Scientist: The target is a transglycosylase from Virgibacillus, possibly just one domain of it: MNEPIMCDKCSNTFVIQLQEKKHGKGITETYFTCPHCNEHYTSYATDADIRRKQREIKKMYETLPNITDRKQYSKTLEKIHNKKSNLDPKMIELKNKI

The starting design is an 82-residue minibinder: SRRAMRRMFRSFLESFLDAAREGASDETIERFMNDGEILFADEDGDDEVIEVIRIAAAFPNKRRQRRFLRRMLPEALRALDQ

A model of the two together, with the target as the first chain:
Amino acid sequence: MNEPIMCDKCSNTFVIQLQEKKHGKGITETYFTCPHCNEHYTSYATDADIRRKQREIKKMYETLPNITDRKQYSKTLEKIHNKKSNLDPKMIELKNKI
Amino acid sequence: SRRAMRRMFRSFLESFLDAAREGASDETIERFMNDGEILFADEDGDDEVIEVIRIAAAFPNKRRQRRFLRRMLPEALRALDQ
Repeated sequence: MNEPIMCDKCSNTFVIQLQEKKHGKGITETYFTCPHCNEHYTSYATDADIRRKQREIKKMYETLPNITDRKQYSKTLEKIHNKKSNLDPKMIELKNKI
Repeated sequence: SRRAMRRMFRSFLESFLDAAREGASDETIERFMNDGEILFADEDGDDEVIEVIRIAAAFPNKRRQRRFLRRMLPEALRALDQ
């Protein structure tokens, strides 16, 4: 994306470039920095377990368009919602820890 | 099918934009961004969509985050349709 933004810290504008940083233990951070003041803006952090669970949830979403039975569709949605409710706090915890 | 998947992706982005426009809670916006990461990470041809979501997730100021989403989610929707 080439849309410039204004930095929250220094008010200069810049074009965002998303970057990745590896923190060890399989932890990957997606972020960007302001090139003027070096303020750091973290998007997400994931580890191998979180990424595996994200892929599992995505595969379940991908089955939904092919499910014609209403009961099975609802059951699949319920499984997705339960897995997401378990995953979301783990993502928040990891982002805060790094 | 591929068409059904694209309709699901479009419906997701439309719901996300509605939430940003209607003043949904910060928790609701965060759930949408997490779902977007799940749905669009590693999707070939949807790089503009995932980029908007990831940039939005990095805003610490929630009012600026919503303004960015309101501005850029329409662009992401147009990119999805292309």

What does the site look like?

Colleague: The binder's first two helices meet a helical face of the target around Lys58, Tyr61, Pro65 and Lys84. Its other two lie along target strands and loops, including Met1, Asp8, Phe32 and Tyr44. All structures and binding effects here are computed, not measured.

Scientist: What does M5Y+E37D do?

Colleague: It is predicted to be highly damaging. Binder Met5 packs against target Glu62 and Pro65, whereas tyrosine trades Pro65 for Lys58. The shorter Asp37 hardly reaches target Tyr44, which Glu37 rests on. Either loss could matter.

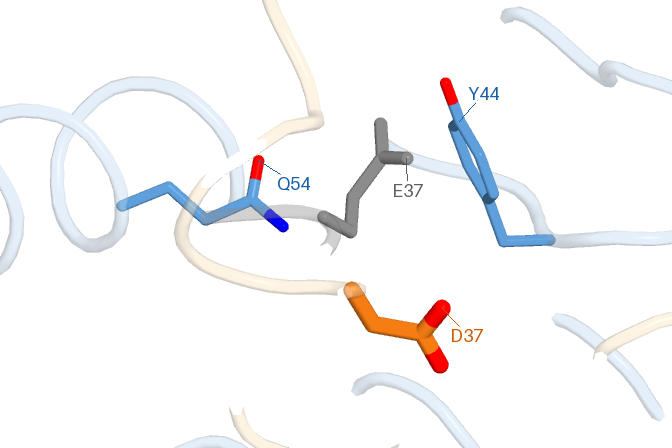
E37D beside target Tyr44 and Gln54, with the old side chain gray, the new one orange and target residues blue. The close-ups each come from a single predicted structure, whose polar contacts are dashed; a bond that most other predictions lack is treated as absent in the text.

Scientist: And M5Y+E37D+E51R?

Colleague: Severe damage is predicted again. Binder Arg51 keeps the glutamate's hydrogen bond to the target's Met1 backbone and adds one to Ile16. Asp37 now reaches target Tyr44, but Tyr5 still misses Pro65, making that loss a suspect.

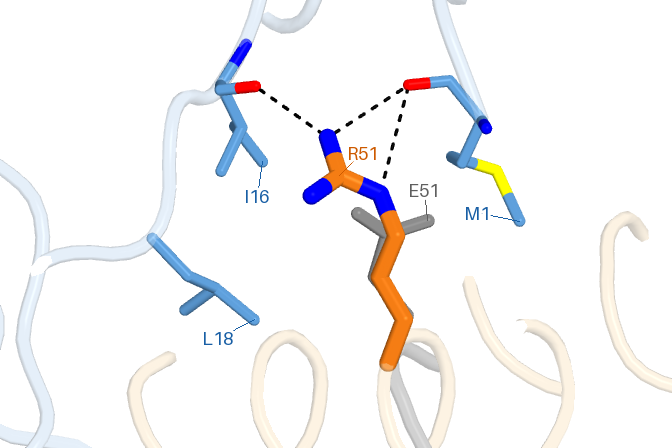
E51R with target Met1, Ile16 and Leu18.

Scientist: What about M8L+R31S?

Colleague: This pair is predicted to be advantageous and becomes the baseline. Binder Leu8 packs on target Tyr61 as methionine did. Arg31 only grazed target Asp88, while Ser31 hydrogen-bonds to both Asp88 and Lys84. A small polar residue may fit better there, away from like-charge repulsion with lysine, though neither replacement is tested alone.

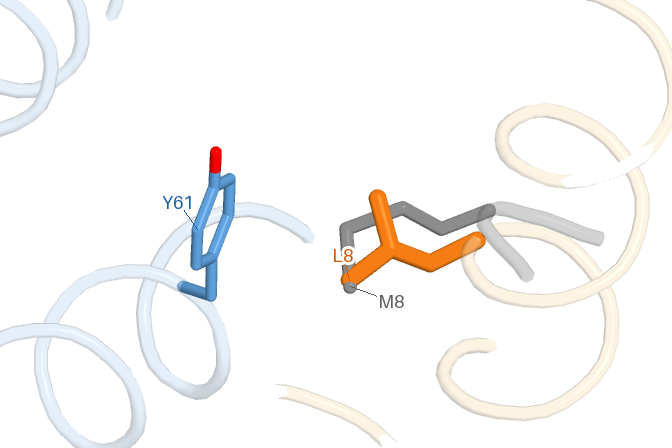
M8L next to target Tyr61.

Scientist: How does E37D+F68R compare with that baseline?

Colleague: The prediction is strongly damaging. Binder Asp37 loses the glutamate's hydrogen bond to target Tyr44. Arg68 gives up phenylalanine's packing on target Met1 and Ile5 for a salt bridge with Asp8 and a bond to the Met6 backbone.

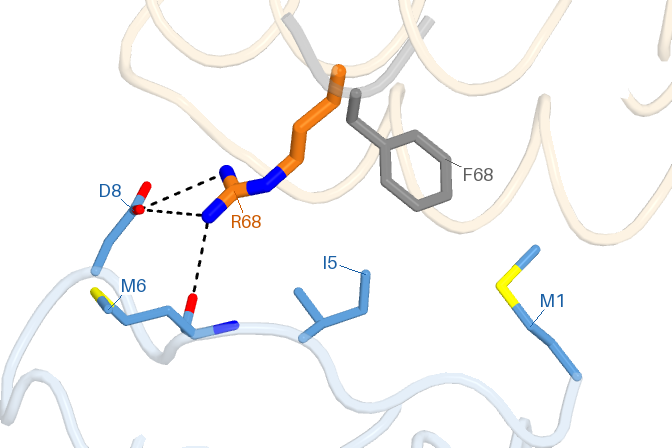
F68R among target Met1, Ile5, Met6 and Asp8.

Scientist: And E37D+E48D+E51R?

Colleague: That is predicted to be damaging. Binder Asp37 keeps its hold on target Tyr44, and Asp48 newly touches Met1. However, Arg51 loses the glutamate's bond to Met1, and binder Ile55 and Phe68 leave it too, suggesting a looser grip on the target's N-terminus.

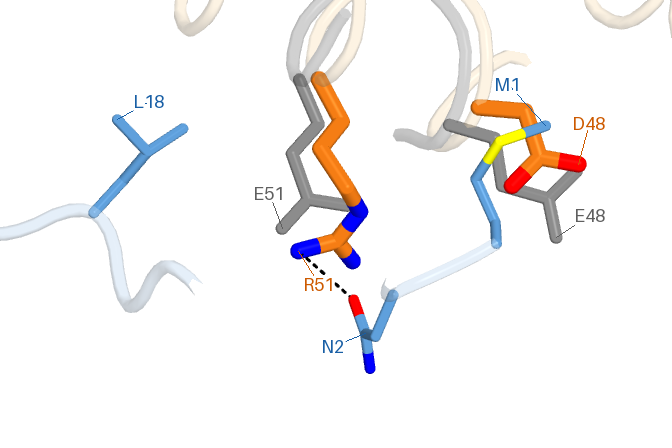
E51R and E48D near target Met1, Asn2 and Leu18.

Scientist: What happens with M33L+I55V+A58G?

Colleague: The variant is predicted to be advantageous and is carried forward as the baseline. Binder Leu33 makes a backbone hydrogen bond to target Tyr44, where Met33 had no steady contact in the previous baseline. Val55 retains isoleucine's packing on target Met1, Ile16 and Leu18. Gly58 only brushes target Phe32, Tyr41 and Ser43, which alanine packed against, while binder Ile53 gains Tyr44. Smaller side chains may let this helix settle, but the credit cannot be divided.

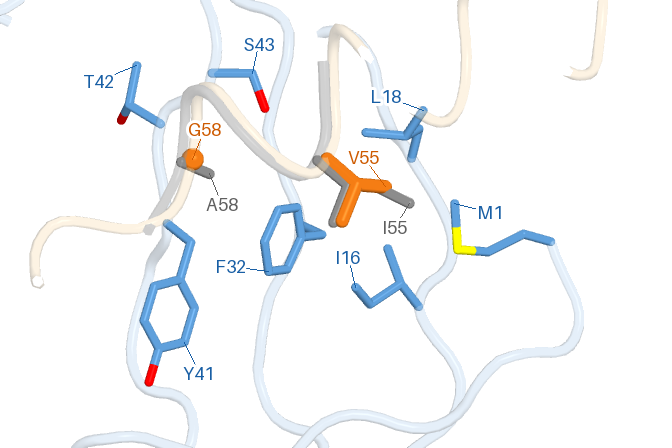
I55V and A58G facing target Met1, Ile16, Leu18, Phe32, Tyr41 and Ser43.

Scientist: Does E30Q+E75A change anything?

Colleague: It is predicted to be tolerated, with no real change, so the baseline stays. Binder Gln30 touches target Ile92 more lightly than glutamate did, and position 75 has no steady contact either way. Both charges seem dispensable.

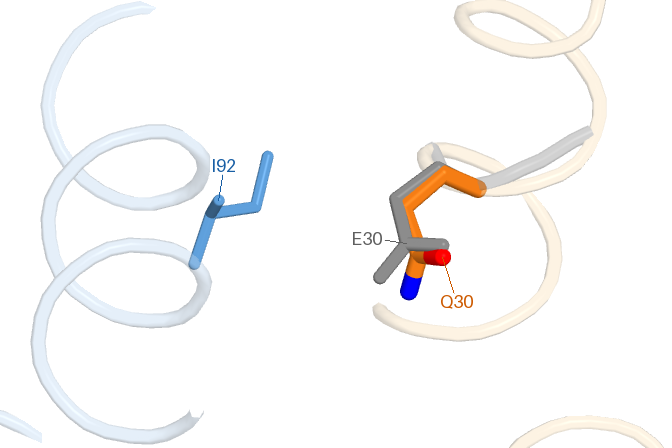
E30Q beside target Ile92.

Scientist: What about E37D+E51R as a pair?

Colleague: Together they are predicted to be damaging. Binder Asp37 still packs on target Tyr44. Arg51 adds a bond to the target's Ile16 backbone but loses Leu18, and binder Met72 leaves target Glu3. These modest shifts do not identify a cause.

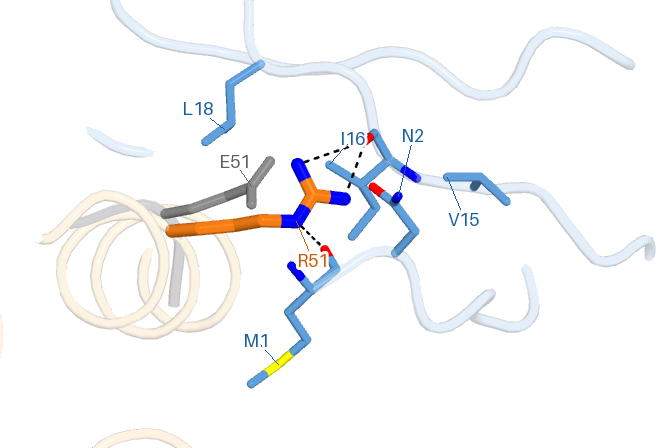
E51R with target Met1, Ile16 and Leu18.

Scientist: And F68R+E75K?

Colleague: Damage is predicted here too. Binder Arg68 forms a salt bridge with target Asp8, and the previously idle position 75 forms one with Glu3. Yet position 68 loses target Met1, and binder Val55 loses Leu18. Exposed salt bridges compete with water and may not repay lost packing.

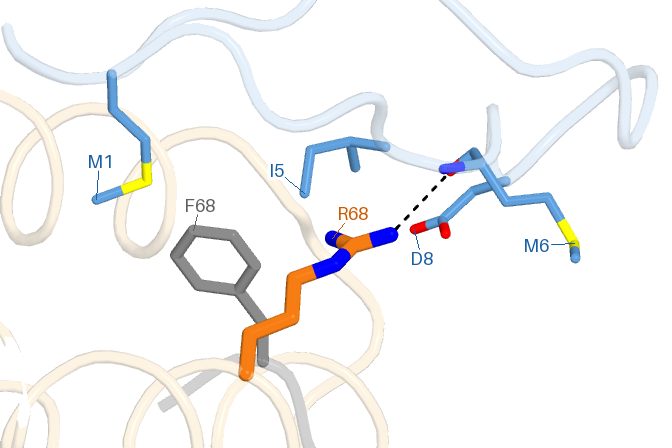
F68R near target Met1, Ile5, Met6 and Asp8.

Scientist: How does E37D+E51R+F68R fare?

Colleague: It is predicted to be damaging. Binder Asp37 stays on target Tyr44, and the arginines add polar bonds to Ile16, Met6 and Asp8. But binder positions 51, 55 and 68 all stop packing on Met1, so this hydrophobic patch may be less well covered.

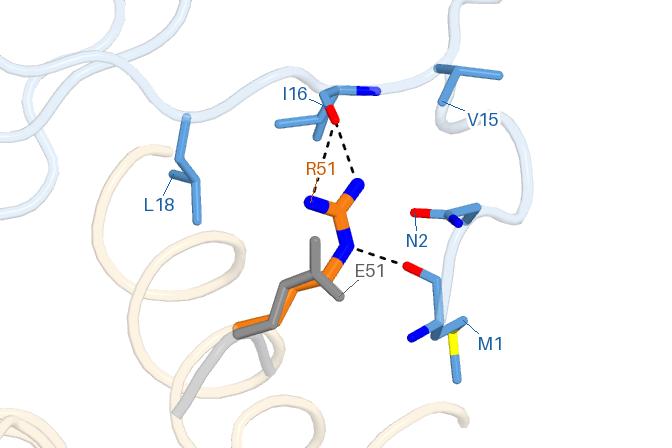
E51R alongside target Met1, Ile16 and Leu18.

Scientist: What does E43V+I53V+R54A do?

Colleague: These replacements are predicted to be damaging. Binder Val43 escapes a like charge, target Glu62, but forfeits the salt bridge with Lys58. Val53 scarcely reaches target Tyr44, and Ala54 loses Thr30 while keeping its backbone bond to Ser43. Each trims a contact, so all could contribute.

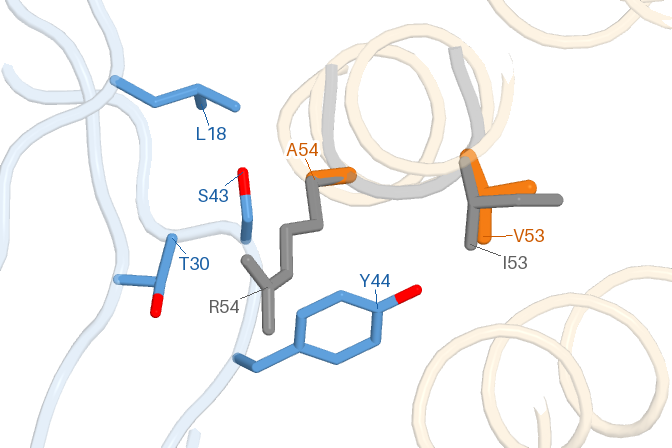
R54A and I53V by target Leu18, Thr30, Ser43 and Tyr44.

Scientist: And S1Y+A4Y+L33Y?

Colleague: A heavily damaging effect is predicted. Binder Tyr1 gains a hydrogen bond to target Glu62, and Tyr4 packs on Pro65 as alanine did. However, Tyr33 loses leucine's backbone bond to target Tyr44, while binder Met5 leaves Pro65 and Asp35 leaves Tyr61. The rings may displace both helices.

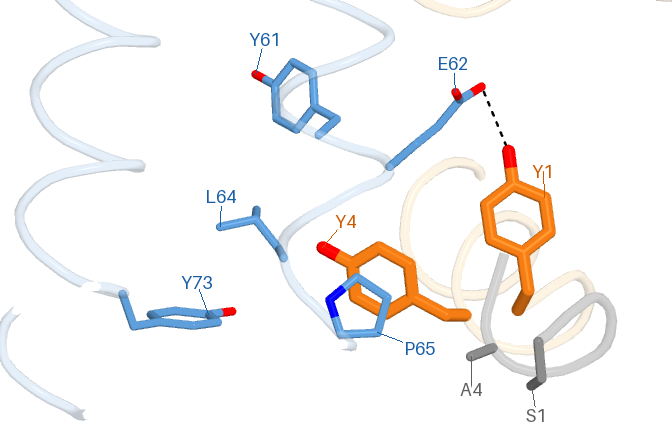
A4Y and S1Y near target Tyr61, Glu62, Leu64 and Pro65.

Scientist: What about A4F+V55A?

Colleague: That pair is predicted to be tolerated, without displacing the baseline. Binder Phe4 adds target Leu64 to its Pro65 contact, while Ala55 keeps Met1 and Ile16 but loses Leu18. Binder Asp35 also leaves target Tyr61. Gains and losses may cancel, and position 4 appears to have room for a ring.

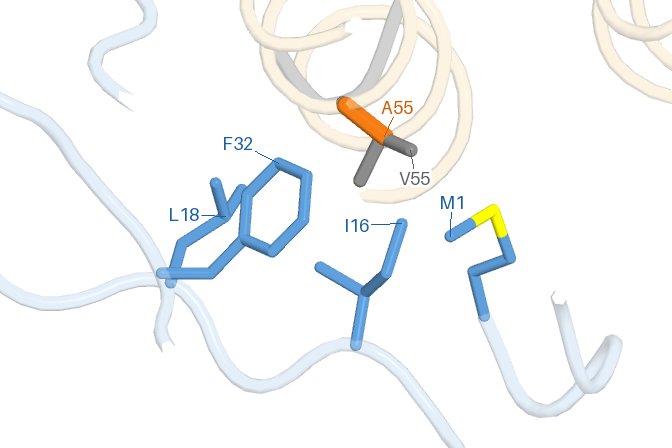
V55A facing target Met1, Ile16, Leu18 and Phe32.

Scientist: And E30A+L39Q?

Colleague: It is predicted to be very damaging. Binder Ala30 keeps target Ile92 and adds Asp88. Gln39 loses leucine's packing on target Tyr61 and its backbone bond to Lys58, and the first helix slips off Pro65. Since position 30 accepts glutamine, I suspect the loss of a nonpolar partner for Tyr61.

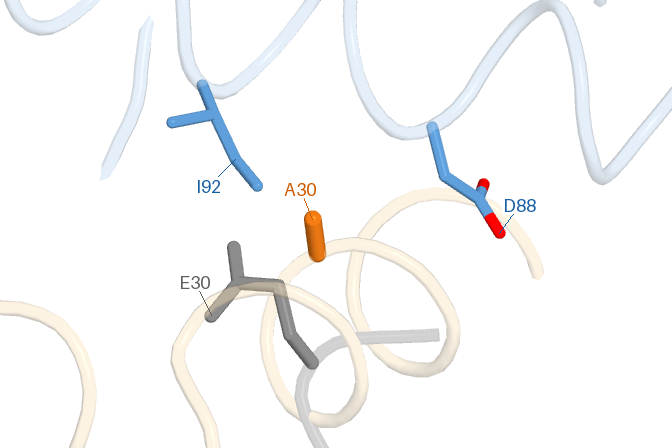
E30A beside target Asp88 and Ile92.

Scientist: How does V55S+G58W do?

Colleague: The variant is predicted to be damaging. Binder Ser55 loses target Leu18. Unlike glycine, Trp58 packs widely, on target Ile5, Asp8, Phe32, Tyr41 and Ser43. Yet binder Ser31 and Leu33 lose hydrogen bonds, so its bulk may shift the whole binder.

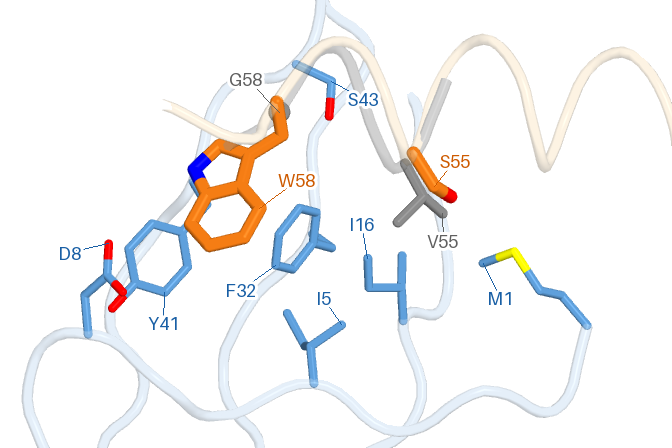
G58W and V55S among target Met1, Ile5, Ile16, Phe32, Tyr41 and Ser43.

Scientist: And E37W+A57W+M72K?

Colleague: The predictions make it severely damaging. Binder Trp37 spreads beyond target Tyr44 to Thr46, Ile50, Gln54 and Met91, Trp57 keeps alanine's contacts, and Lys72 turns packing on Glu3 into a salt bridge. Meanwhile binder Met5 loses target Pro65, and Ser31 and Leu33 lose hydrogen bonds. Crowding around Tyr44 is a plausible cause.

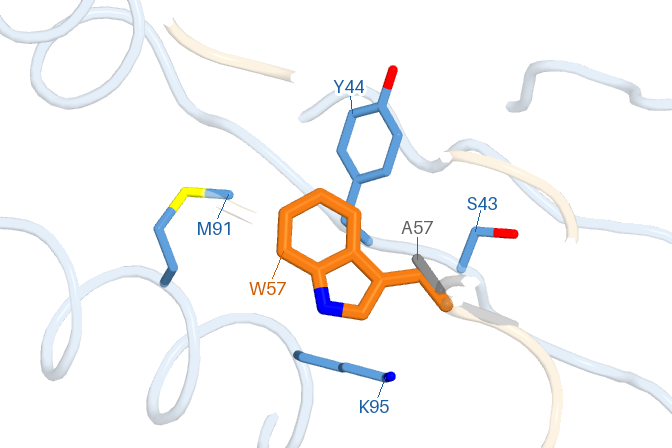
A57W with target Ser43, Tyr44, Met91 and Lys95.

Scientist: What does E30Q+F68A do?

Colleague: It is predicted to be tolerated, and the baseline stands. Binder Gln30 stays on target Ile92, while Ala68 loses Met1 and Ile5 entirely. The ring therefore seems dispensable, and losing it is unlikely to explain the Arg68 variants by itself.

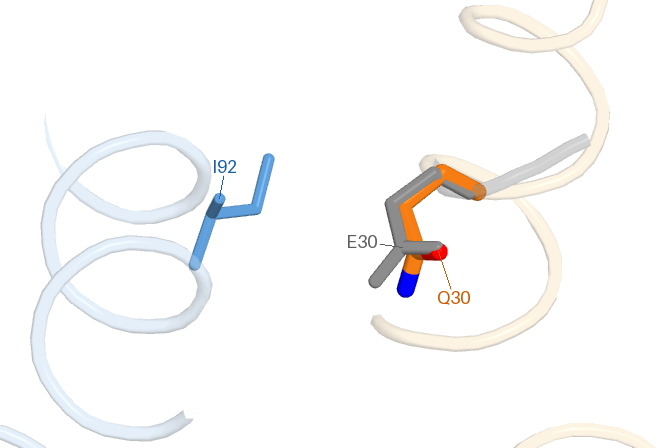
E30Q next to target Ile92.

Scientist: What about D35E+G58S+R64K?

Colleague: Though conservative, it is predicted to be highly damaging. Binder Glu35 keeps aspartate's bonds to target Tyr61 and Lys84. Ser58 adds packing and a bond to the target's Ser43 backbone. Lys64 retains arginine's bonds to target Met6 and Asp8 but not its packing, and binder Ser31 loses its backbone bond to Lys84. The contacts do not explain so large a drop.

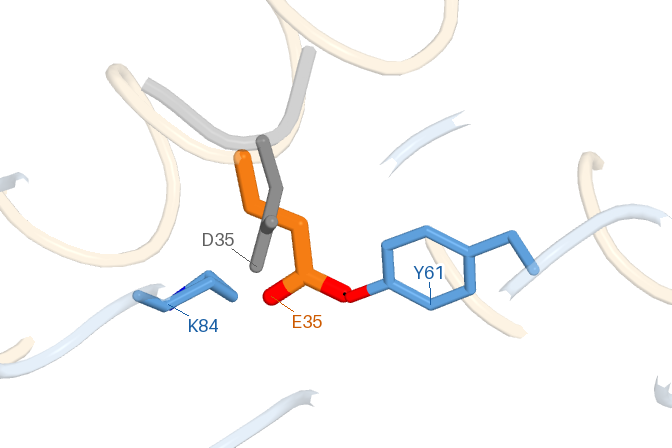
D35E with target Tyr61 and Lys84.

Scientist: And N34G+R71Y+M72E?

Colleague: This is predicted to be gravely damaging, and no reliable bound arrangement emerges, so new contacts cannot be read. In the baseline, binder Asn34 bonds to target Asp88, Arg71 forms a salt bridge with Glu3, and Met72 packs on Glu3. Glycine could weaken the helix, tyrosine removes a positive charge, and glutamate could repel Glu3.

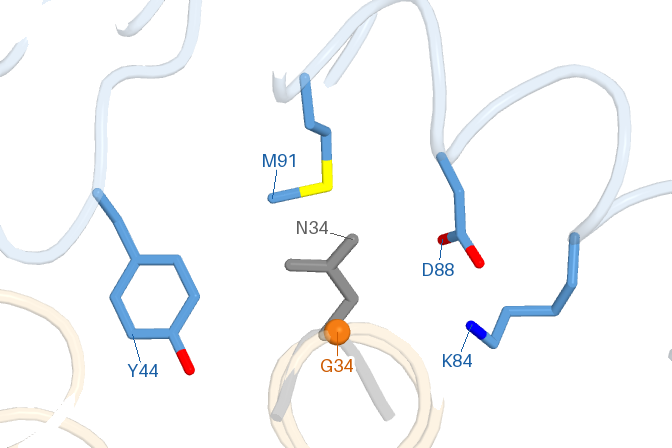
N34G laid onto the earlier design's pose, with target Tyr44, Lys84, Asp88 and Met91.

Scientist: Which design comes out best overall?

Colleague: The baseline carrying M8L+R31S+M33L+I55V+A58G, which is predicted to improve on the start and has a confidently modelled interface: SRRAMRRLFRSFLESFLDAAREGASDETIESFLNDGEILFADEDGDDEVIEVIRVAAGFPNKRRQRRFLRRMLPEALRALDQ

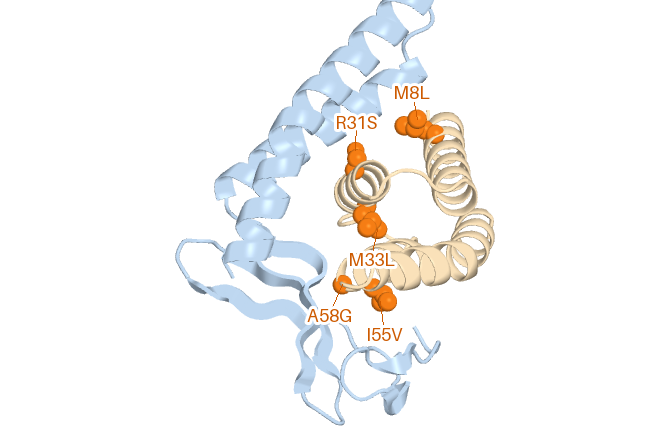
The whole final complex, with the target pale blue, the binder pale orange and side chains that differ from the start as orange spheres.

Scientist: So what does this target want from a binder?

Colleague: On the helical face, the predictions favor nonpolar binder residues, with Met5 against target Pro65 and Leu8 and Leu39 against Tyr61. Beside them they favor short polar ones, Ser31, Asn34 and Asp35, meeting target Lys84 and Asp88, plus Glu43 opposite Lys58.

Along the strands and loops, they favor binder Leu33, Glu37 and Ile53 around target Tyr44, Glu51 and a small nonpolar residue at 55 near Met1, and glycine at 58. Binder Arg64 and Arg71 complement target Asp8 and Glu3. Binder positions 4, 30, 68 and 75 allow some latitude.

Most replacements come in groups, so individual blame is uncertain. Still, the predictions disfavor variants with large rings at binder positions 5, 33, 37, 57 or 58, glutamine at 39, aspartate at 37, or arginine at 51 or 68. They favor keeping both parts of the site seated over adding contacts to just one.